Mutating an antibody Fv against acyl carrier protein

The target is acyl carrier protein from Pseudomonadota: MSPVSQILSDSLATILENVSTETPIEFNSDTNILDFVDSFAIVDLLLETEGRLETEFGRYVPLADDTIFDAEKSPLRKWSTWISYVESRLAE

The starting heavy (HC) and light (LC) chains, each numbered sequentially: VH: QVQLQQSGAELMKPGASVKISCKATGYNFRRGRMEWVKQRPGHGLEWIGEIIPAYDIGHYNEKFKGKATFTADKSSNTAYMQLSSLTSEDSAVYYCARKRNFTFRPMDYWGQGTSVTVSS VL: DIKMTQSPSSMYASLGERVTITCKASQDHFYDPNWFQQKPGKSPKTLIYRTTNLADGVPSRFSGSGSGQDYSLTISSLEYEDMGIYYCLQAAEFPLTFGSGTKLEIK

This is the structural model for those sequences.
Amino acid sequence: MSPVSQILSDSLATILENVSTETPIEFNSDTNILDFVDSFAIVDLLLETEGRLETEFGRYVPLADDTIFDAEKSPLRKWSTWISYVESRLAE
Amino acid sequence: QVQLQQSGAELMKPGASVKISCKATGYNFRRGRMEWVKQRPGHGLEWIGEIIPAYDIGHYNEKFKGKATFTADKSSNTAYMQLSSLTSEDSAVYYCARKRNFTFRPMDYWGQGTSVTVSS
Amino acid sequence: DIKMTQSPSSMYASLGERVTITCKASQDHFYDPNWFQQKPGKSPKTLIYRTTNLADGVPSRFSGSGSGQDYSLTISSLEYEDMGIYYCLQAAEFPLTFGSGTKLEIK
Repeated sequence: MSPVSQILSDSLATILENVSTETPIEFNSDTNILDFVDSFAIVDLLLETEGRLETEFGRYVPLADDTIFDAEKSPLRKWSTWISYVESRLAE
Repeated sequence: QVQLQQSGAELMKPGASVKISCKATGYNFRRGRMEWVKQRPGHGLEWIGEIIPAYDIGHYNEKFKGKATFTADKSSNTAYMQLSSLTSEDSAVYYCARKRNFTFRPMDYWGQGTSVTVSS
Repeated sequence: DIKMTQSPSSMYASLGERVTITCKASQDHFYDPNWFQQKPGKSPKTLIYRTTNLADGVPSRFSGSGSGQDYSLTISSLEYEDMGIYYCLQAAEFPLTFGSGTKLEIK
């Protein structure tokens, strides 16, 4: 598992623990993150993820843009697209 | 060590605007959350709202929409609250407070408070 | 908006006495209230977060409990330094709402 994939998994797990004590474990590349988080939790997720990435890679990589909060365009609609999105932002 | 230093007391006329500052030190201001709370004698504590400086996102108590406006200056680690169209009901002590990380965590550090007095 | 009703609004108690302050939510929903102490002339200080968790540096004589709509803060043996106003806060949904406060004075 890549460091990015692990960071994203850990970040989401942290957010889900904070909003619910009963967290489904069944999770795959097609999972729509927006089914589990509202707009407030998305902000929490972004902050947690950016913090972990900064620690791991030694630089600030901003993840927020207009698409994150768009219900139709968000990379959060699918776990695999979320990973790809973050990886592309790290490569910039 | 986390510290929140607020601007000094304000004496204001009705109809004016005032801007209260809250300078943060000792933590990553950009990724934090800053809460604003009003305290009047006989009314206890009242949540005005919050700002998330990283994204310039504000969440307002509906009661204070149009009254309070939050901003943040990440370069100076300072949060601001502007109160507009002041009336005597706006006379209060106003606090900034840090919320540690997630939506459901408490304020853990509070500023010293800023007294606003609106003359009658 | 969720209303948090605190009782009592004020009270006198003796040193060493067990003190209980209650906070009732207006709706039957999961709330995980926080408790704050405000001493005269000072900013609020967090005592309890998420119903039962003691904040760093808070004496063990403070404890929190409750579920559903009914929550309480207990001081097992009152000390002189505990005088002040106590507030509960629900932070489970916006707007965040405080209880009206309980003023605790020592005889």

All structures and binding changes here are computed predictions, not measurements.

How does HC T103R alter the way the binder recognises the target?

Prediction: Recognition improves. In CDR-H3, the threonine hydrogen-bonds to target D44, whereas arginine forms a salt bridge, probably a better match for this acidic helix. HC N101 also gains contacts with target L47 and E48. This variant becomes the current lead.

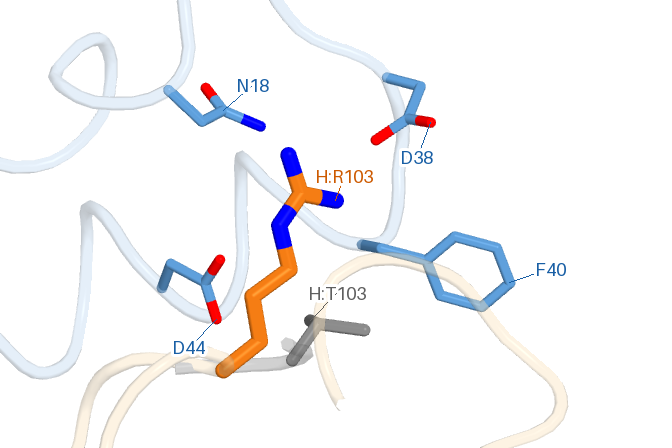
HC T103R, with the old side chain gray, the new one orange, and target N18, D38, F40 and D44 blue. Here and below, any dashes link polar atoms that lie close in one sampled model; the description keeps to bonds found in a majority of the models.

Does HC N101F+F102L+F104S weaken the interaction with the target?

Prediction: Yes, greatly. These CDR-H3 mutations remove position 101's hydrogen bond to target E48 and position 102's contact with target I15, while HC R30 loses its salt bridge to target E54. A hydrogen bond from HC S104 to target N18 apparently cannot compensate.

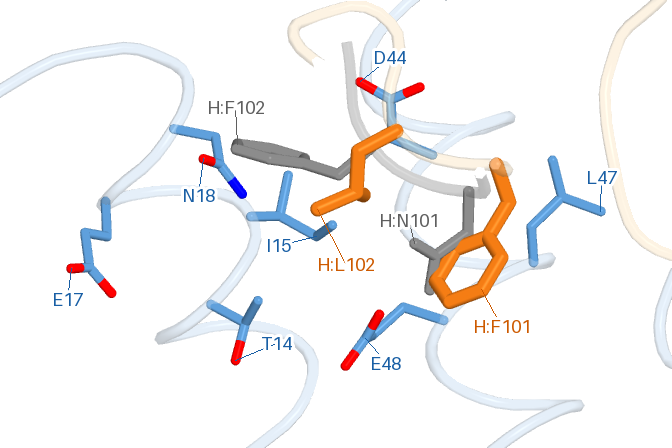
HC N101F+F102L beside target I15, D44, L47 and E48.

What happens to binding if we go with HC N101H+F102G+R103S?

Prediction: Binding gets much weaker. The mutations replace side chains that engage target E48, I15 and D44. The variant cannot be placed reliably on the target, so its contacts are unknown.

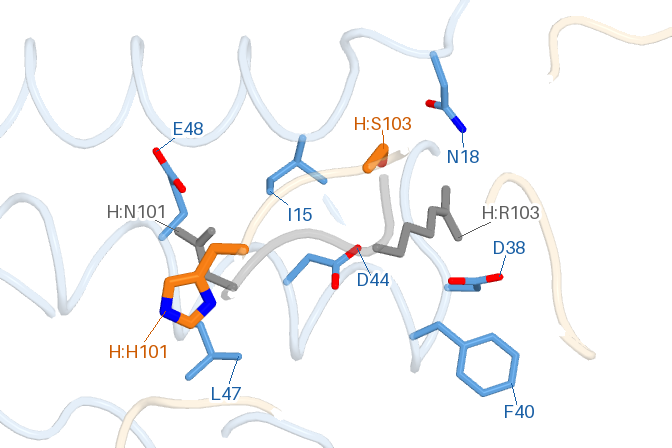
HC N101H+R103S overlaid on the earlier pose, near target D44, L47 and E48.

What verdict would you give HC N101S + LC D32N+F94Y?

Prediction: Favourable; binding goes up. HC S101 preserves the contacts with target L47 and E48, and LC Y94 still rests against target F40. LC N32 only grazes target N18, but nearby LC F30 now meets target N18 and V19, and HC R31 hydrogen-bonds to the backbone of target G51. No single mutation can be credited, and all three join the current lead.

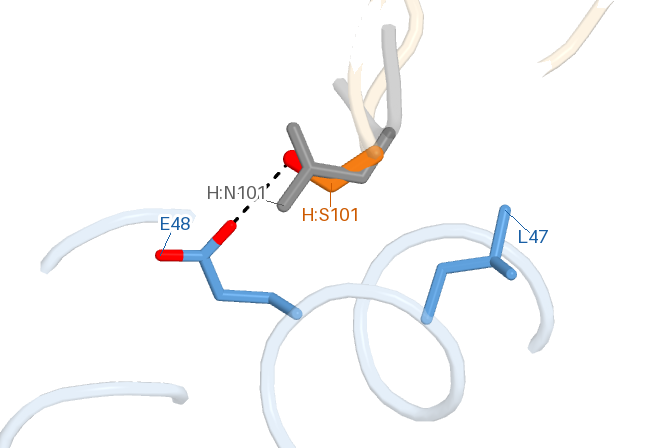
HC N101S beside target L47 and E48.

Can HC R30G+S101N + LC H29Y be regarded as beneficial for engaging the target?

Prediction: No, it is highly detrimental. Glycine in CDR-H1 gives up the salt bridge to target E54 and packing against target Y60, a plausible cause. HC N101 retains the hydrogen bond to target E48, and LC Y29 adds one to the backbone of target V19.

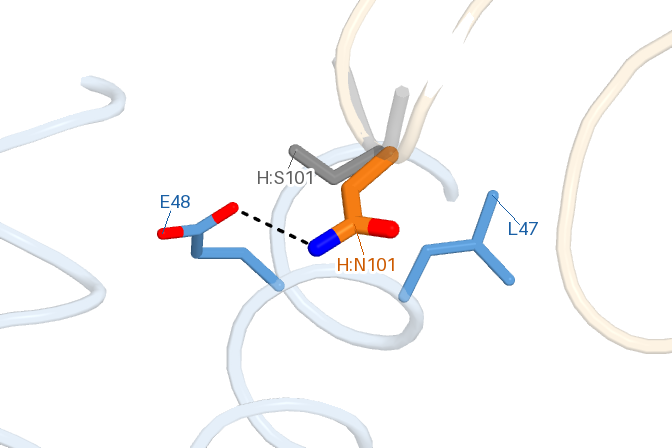
HC S101N beside target L47 and E48.

How does HC R103W+R105K alter recognition of the target?

Prediction: Recognition worsens sharply. The two arginines form salt bridges to target D44 and E48, respectively. Lysine keeps a positive charge, but bulky, neutral tryptophan may suit this acidic patch poorly. No dependable pose is available to check this.

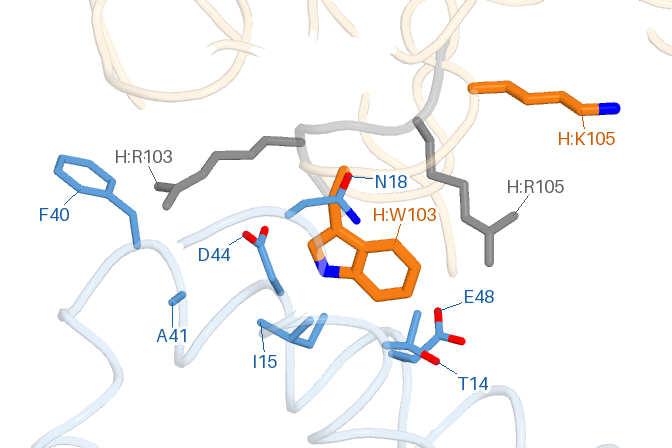
HC R103W+R105K overlaid on the earlier pose, near target F40, D44 and E48.

Does HC F102K weaken the interaction?

Prediction: Yes, it does. The phenylalanine lies against target T14, I15, N18, D44 and E48, while lysine merely brushes T14 and E48. Even beside acidic residues, a positive charge seems not to repay the lost packing.

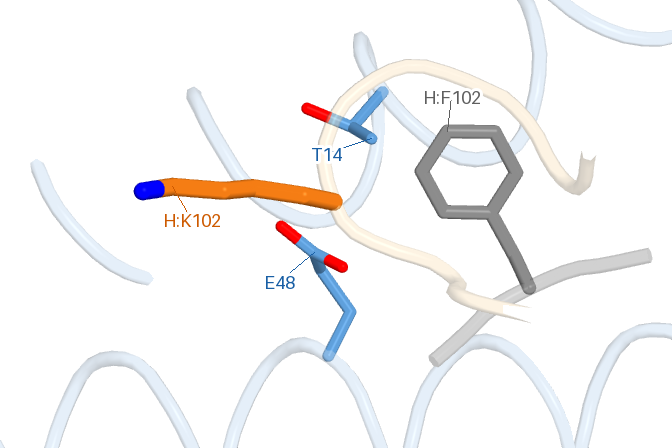
HC F102K near target T14 and E48, with the old binder overlaid on the new pose.

What happens to binding with HC I52T+Y55F+I57V?

Prediction: Binding gets far weaker. In the current lead, these CDR-H2 residues cover a hydrophobic patch including target V43, L46 and L47. Threonine adds polarity there, and phenylalanine lacks the hydroxyl for hydrogen bonds to target E50 and the L47 backbone. Either could matter, but the variant's pose is uncertain.

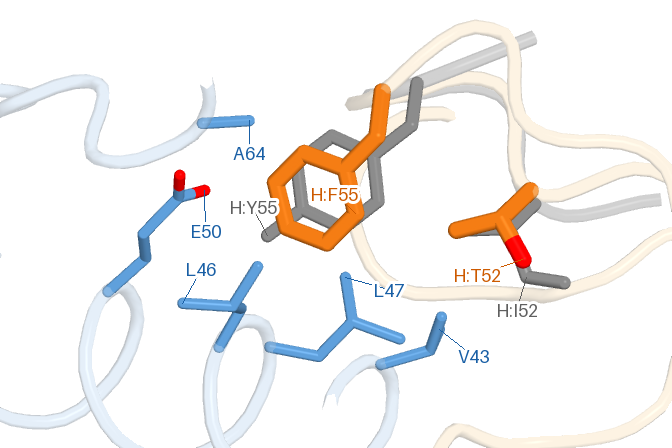
HC I52T+Y55F with target V43, L46, L47, E50 and A64.

What is your verdict on HC F102N+R105H + LC Y94I?

Prediction: Neutral; binding is about flat. HC N102 packs only against target D44, LC I94 leaves target F40, and the salt bridges from HC positions 103 and 105 disappear. The contacts do not explain why this is tolerated. The current lead stays.

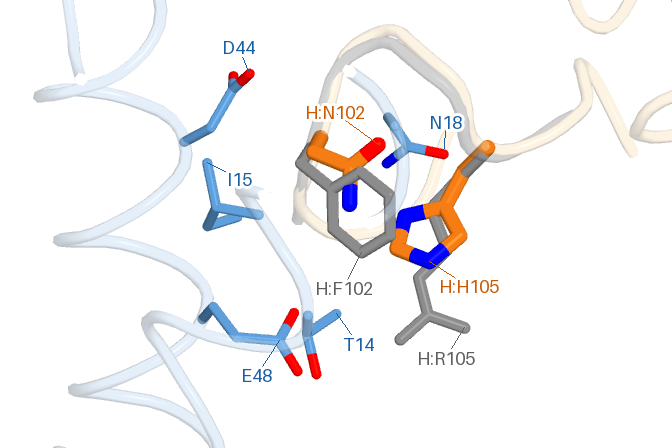
HC F102N+R105H near target N18, D44 and E48.

Can HC I52V+R105S be considered beneficial for engagement?

Prediction: Yes, it is beneficial. The smaller valine still contacts target V43 and L47, while serine gives up the salt bridge to target E48. HC R103 gains packing against target F40 and D44, so CDR-H3 may settle more favourably, although HC F102 leaves target T14 and I15. Both mutations enter the current lead.

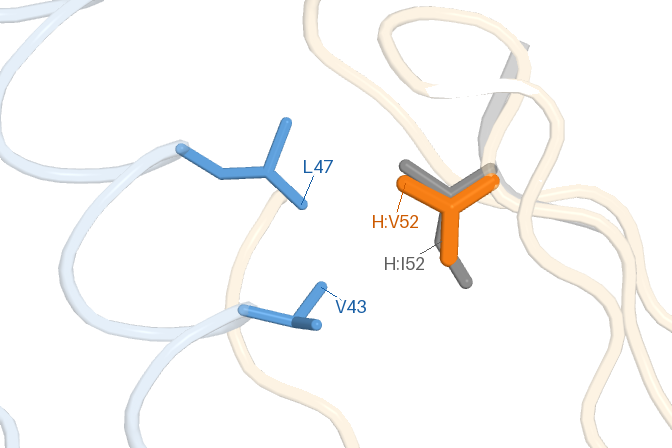
HC I52V beside target V43 and L47.

How does HC R33Y + LC F30I change recognition?

Prediction: Recognition worsens. Tyrosine in CDR-H1 adds packing against target V43 but trades a salt bridge to target D44 for a hydrogen bond, suggesting that charge matters here. LC I30 only skims target S20, though it may share the blame.

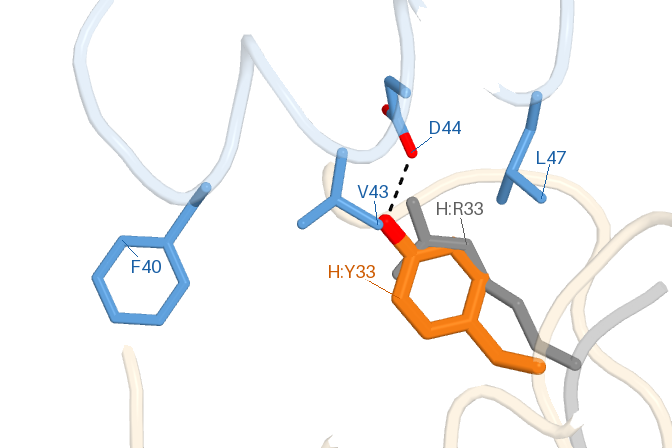
HC R33Y with target F40, V43, D44 and L47.

Does HC R33Y+F102G weaken the interaction?

Prediction: Yes, it weakens. HC position 33 again loses its salt bridge, and glycine exchanges packing against target N18 and D44 for a backbone hydrogen bond to target E48. The pose shifts, and the bridge from HC R30 to target E54 breaks.

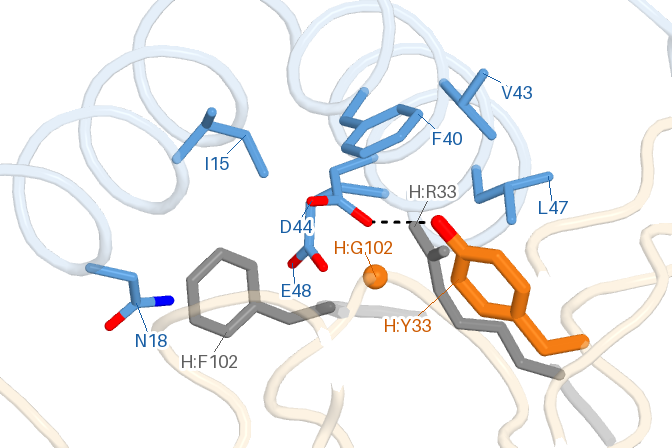
HC R33Y+F102G near target N18, D44, L47 and E48.

What happens to binding if we choose HC R33Y+F102G + LC P33I?

Prediction: Binding falls far below that of the current lead. HC Y33 hydrogen-bonds to target D44 in place of the salt bridge, and HC G102 hardly reaches it. LC position 33 has no stable target contact before or after, so any added cost of replacing proline is probably indirect.

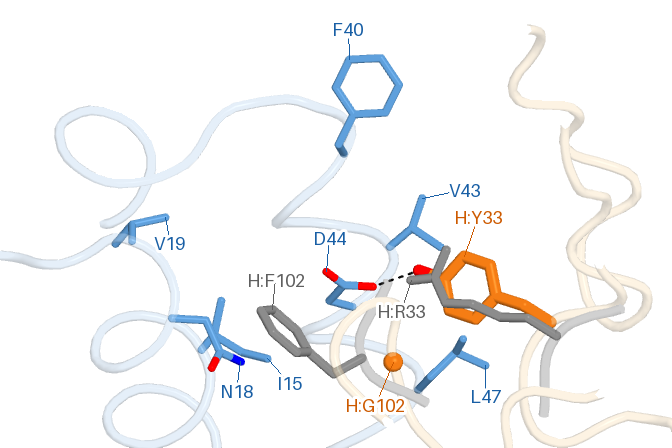
HC R33Y+F102G near target N18, V43, D44 and L47.

What verdict would you give HC F102G alone?

Prediction: Strongly unfavourable; binding drops steeply. The ring's packing against target N18 and D44 vanishes, and HC R30 and Y55 lose contacts too, suggesting that a flexible glycine unsettles the wider interface. The loss is milder when HC R33Y accompanies it, so these effects do not seem simply additive.

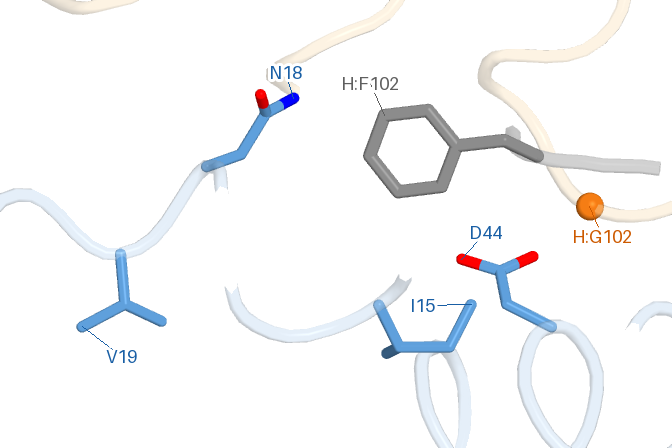
HC F102G with target I15, N18, V19 and D44.

Can HC R31Y+A54Y be regarded as beneficial?

Prediction: No, it is very detrimental. Both tyrosines gain contacts with target E50 and Y60, and HC Y31 hydrogen-bonds to target E54. However, HC Y55 loses its packing against target E50 and its bond to the L47 backbone, and HC I57 leaves target F69. The added rings may crowd CDR-H2 out of a better fit.

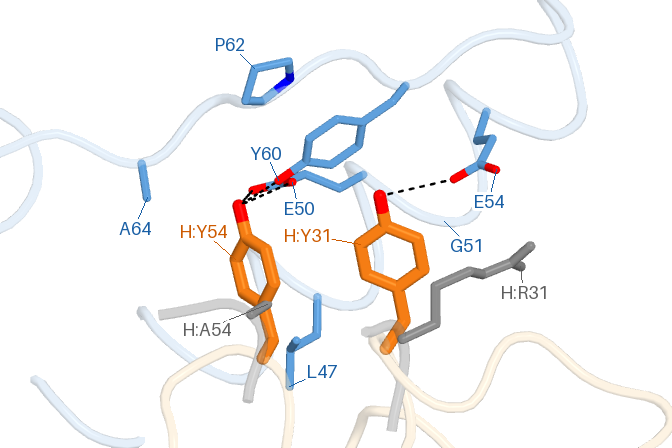
HC R31Y+A54Y near target L47, E50, E54 and Y60.

The best design carries HC I52V+N101S+T103R+R105S + LC D32N+F94Y and is predicted to bind far better than the start, with a confidently modelled interface: VH: QVQLQQSGAELMKPGASVKISCKATGYNFRRGRMEWVKQRPGHGLEWIGEIVPAYDIGHYNEKFKGKATFTADKSSNTAYMQLSSLTSEDSAVYYCARKRSFRFSPMDYWGQGTSVTVSS VL: DIKMTQSPSSMYASLGERVTITCKASQDHFYNPNWFQQKPGKSPKTLIYRTTNLADGVPSRFSGSGSGQDYSLTISSLEYEDMGIYYCLQAAEYPLTFGSGTKLEIK

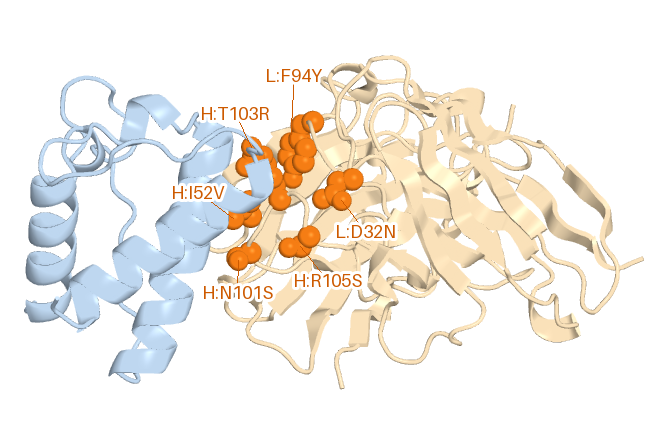
The final complex, with the target pale blue, the binder pale orange and mutated side chains as orange spheres.

The predictions favour arginines at HC 33 and 103 facing target D44, and at HC 30 facing target E54, though only HC T103R is tested alone. Target V43, L46 and L47 suit a compact hydrophobic residue at HC 52 alongside HC Y55, which also hydrogen-bonds to target E50. A small polar residue at HC 101 serves target E48, HC F102 covers target N18 and D44, and the rings of HC H59 and LC Y94 meet target F40.

The predictions disfavour glycine or lysine at HC 102, although asparagine is tolerated in one combination, as well as paired bulky rings at HC 31 and 54. More contacts are not always better: the best design does without the salt bridge from HC 105.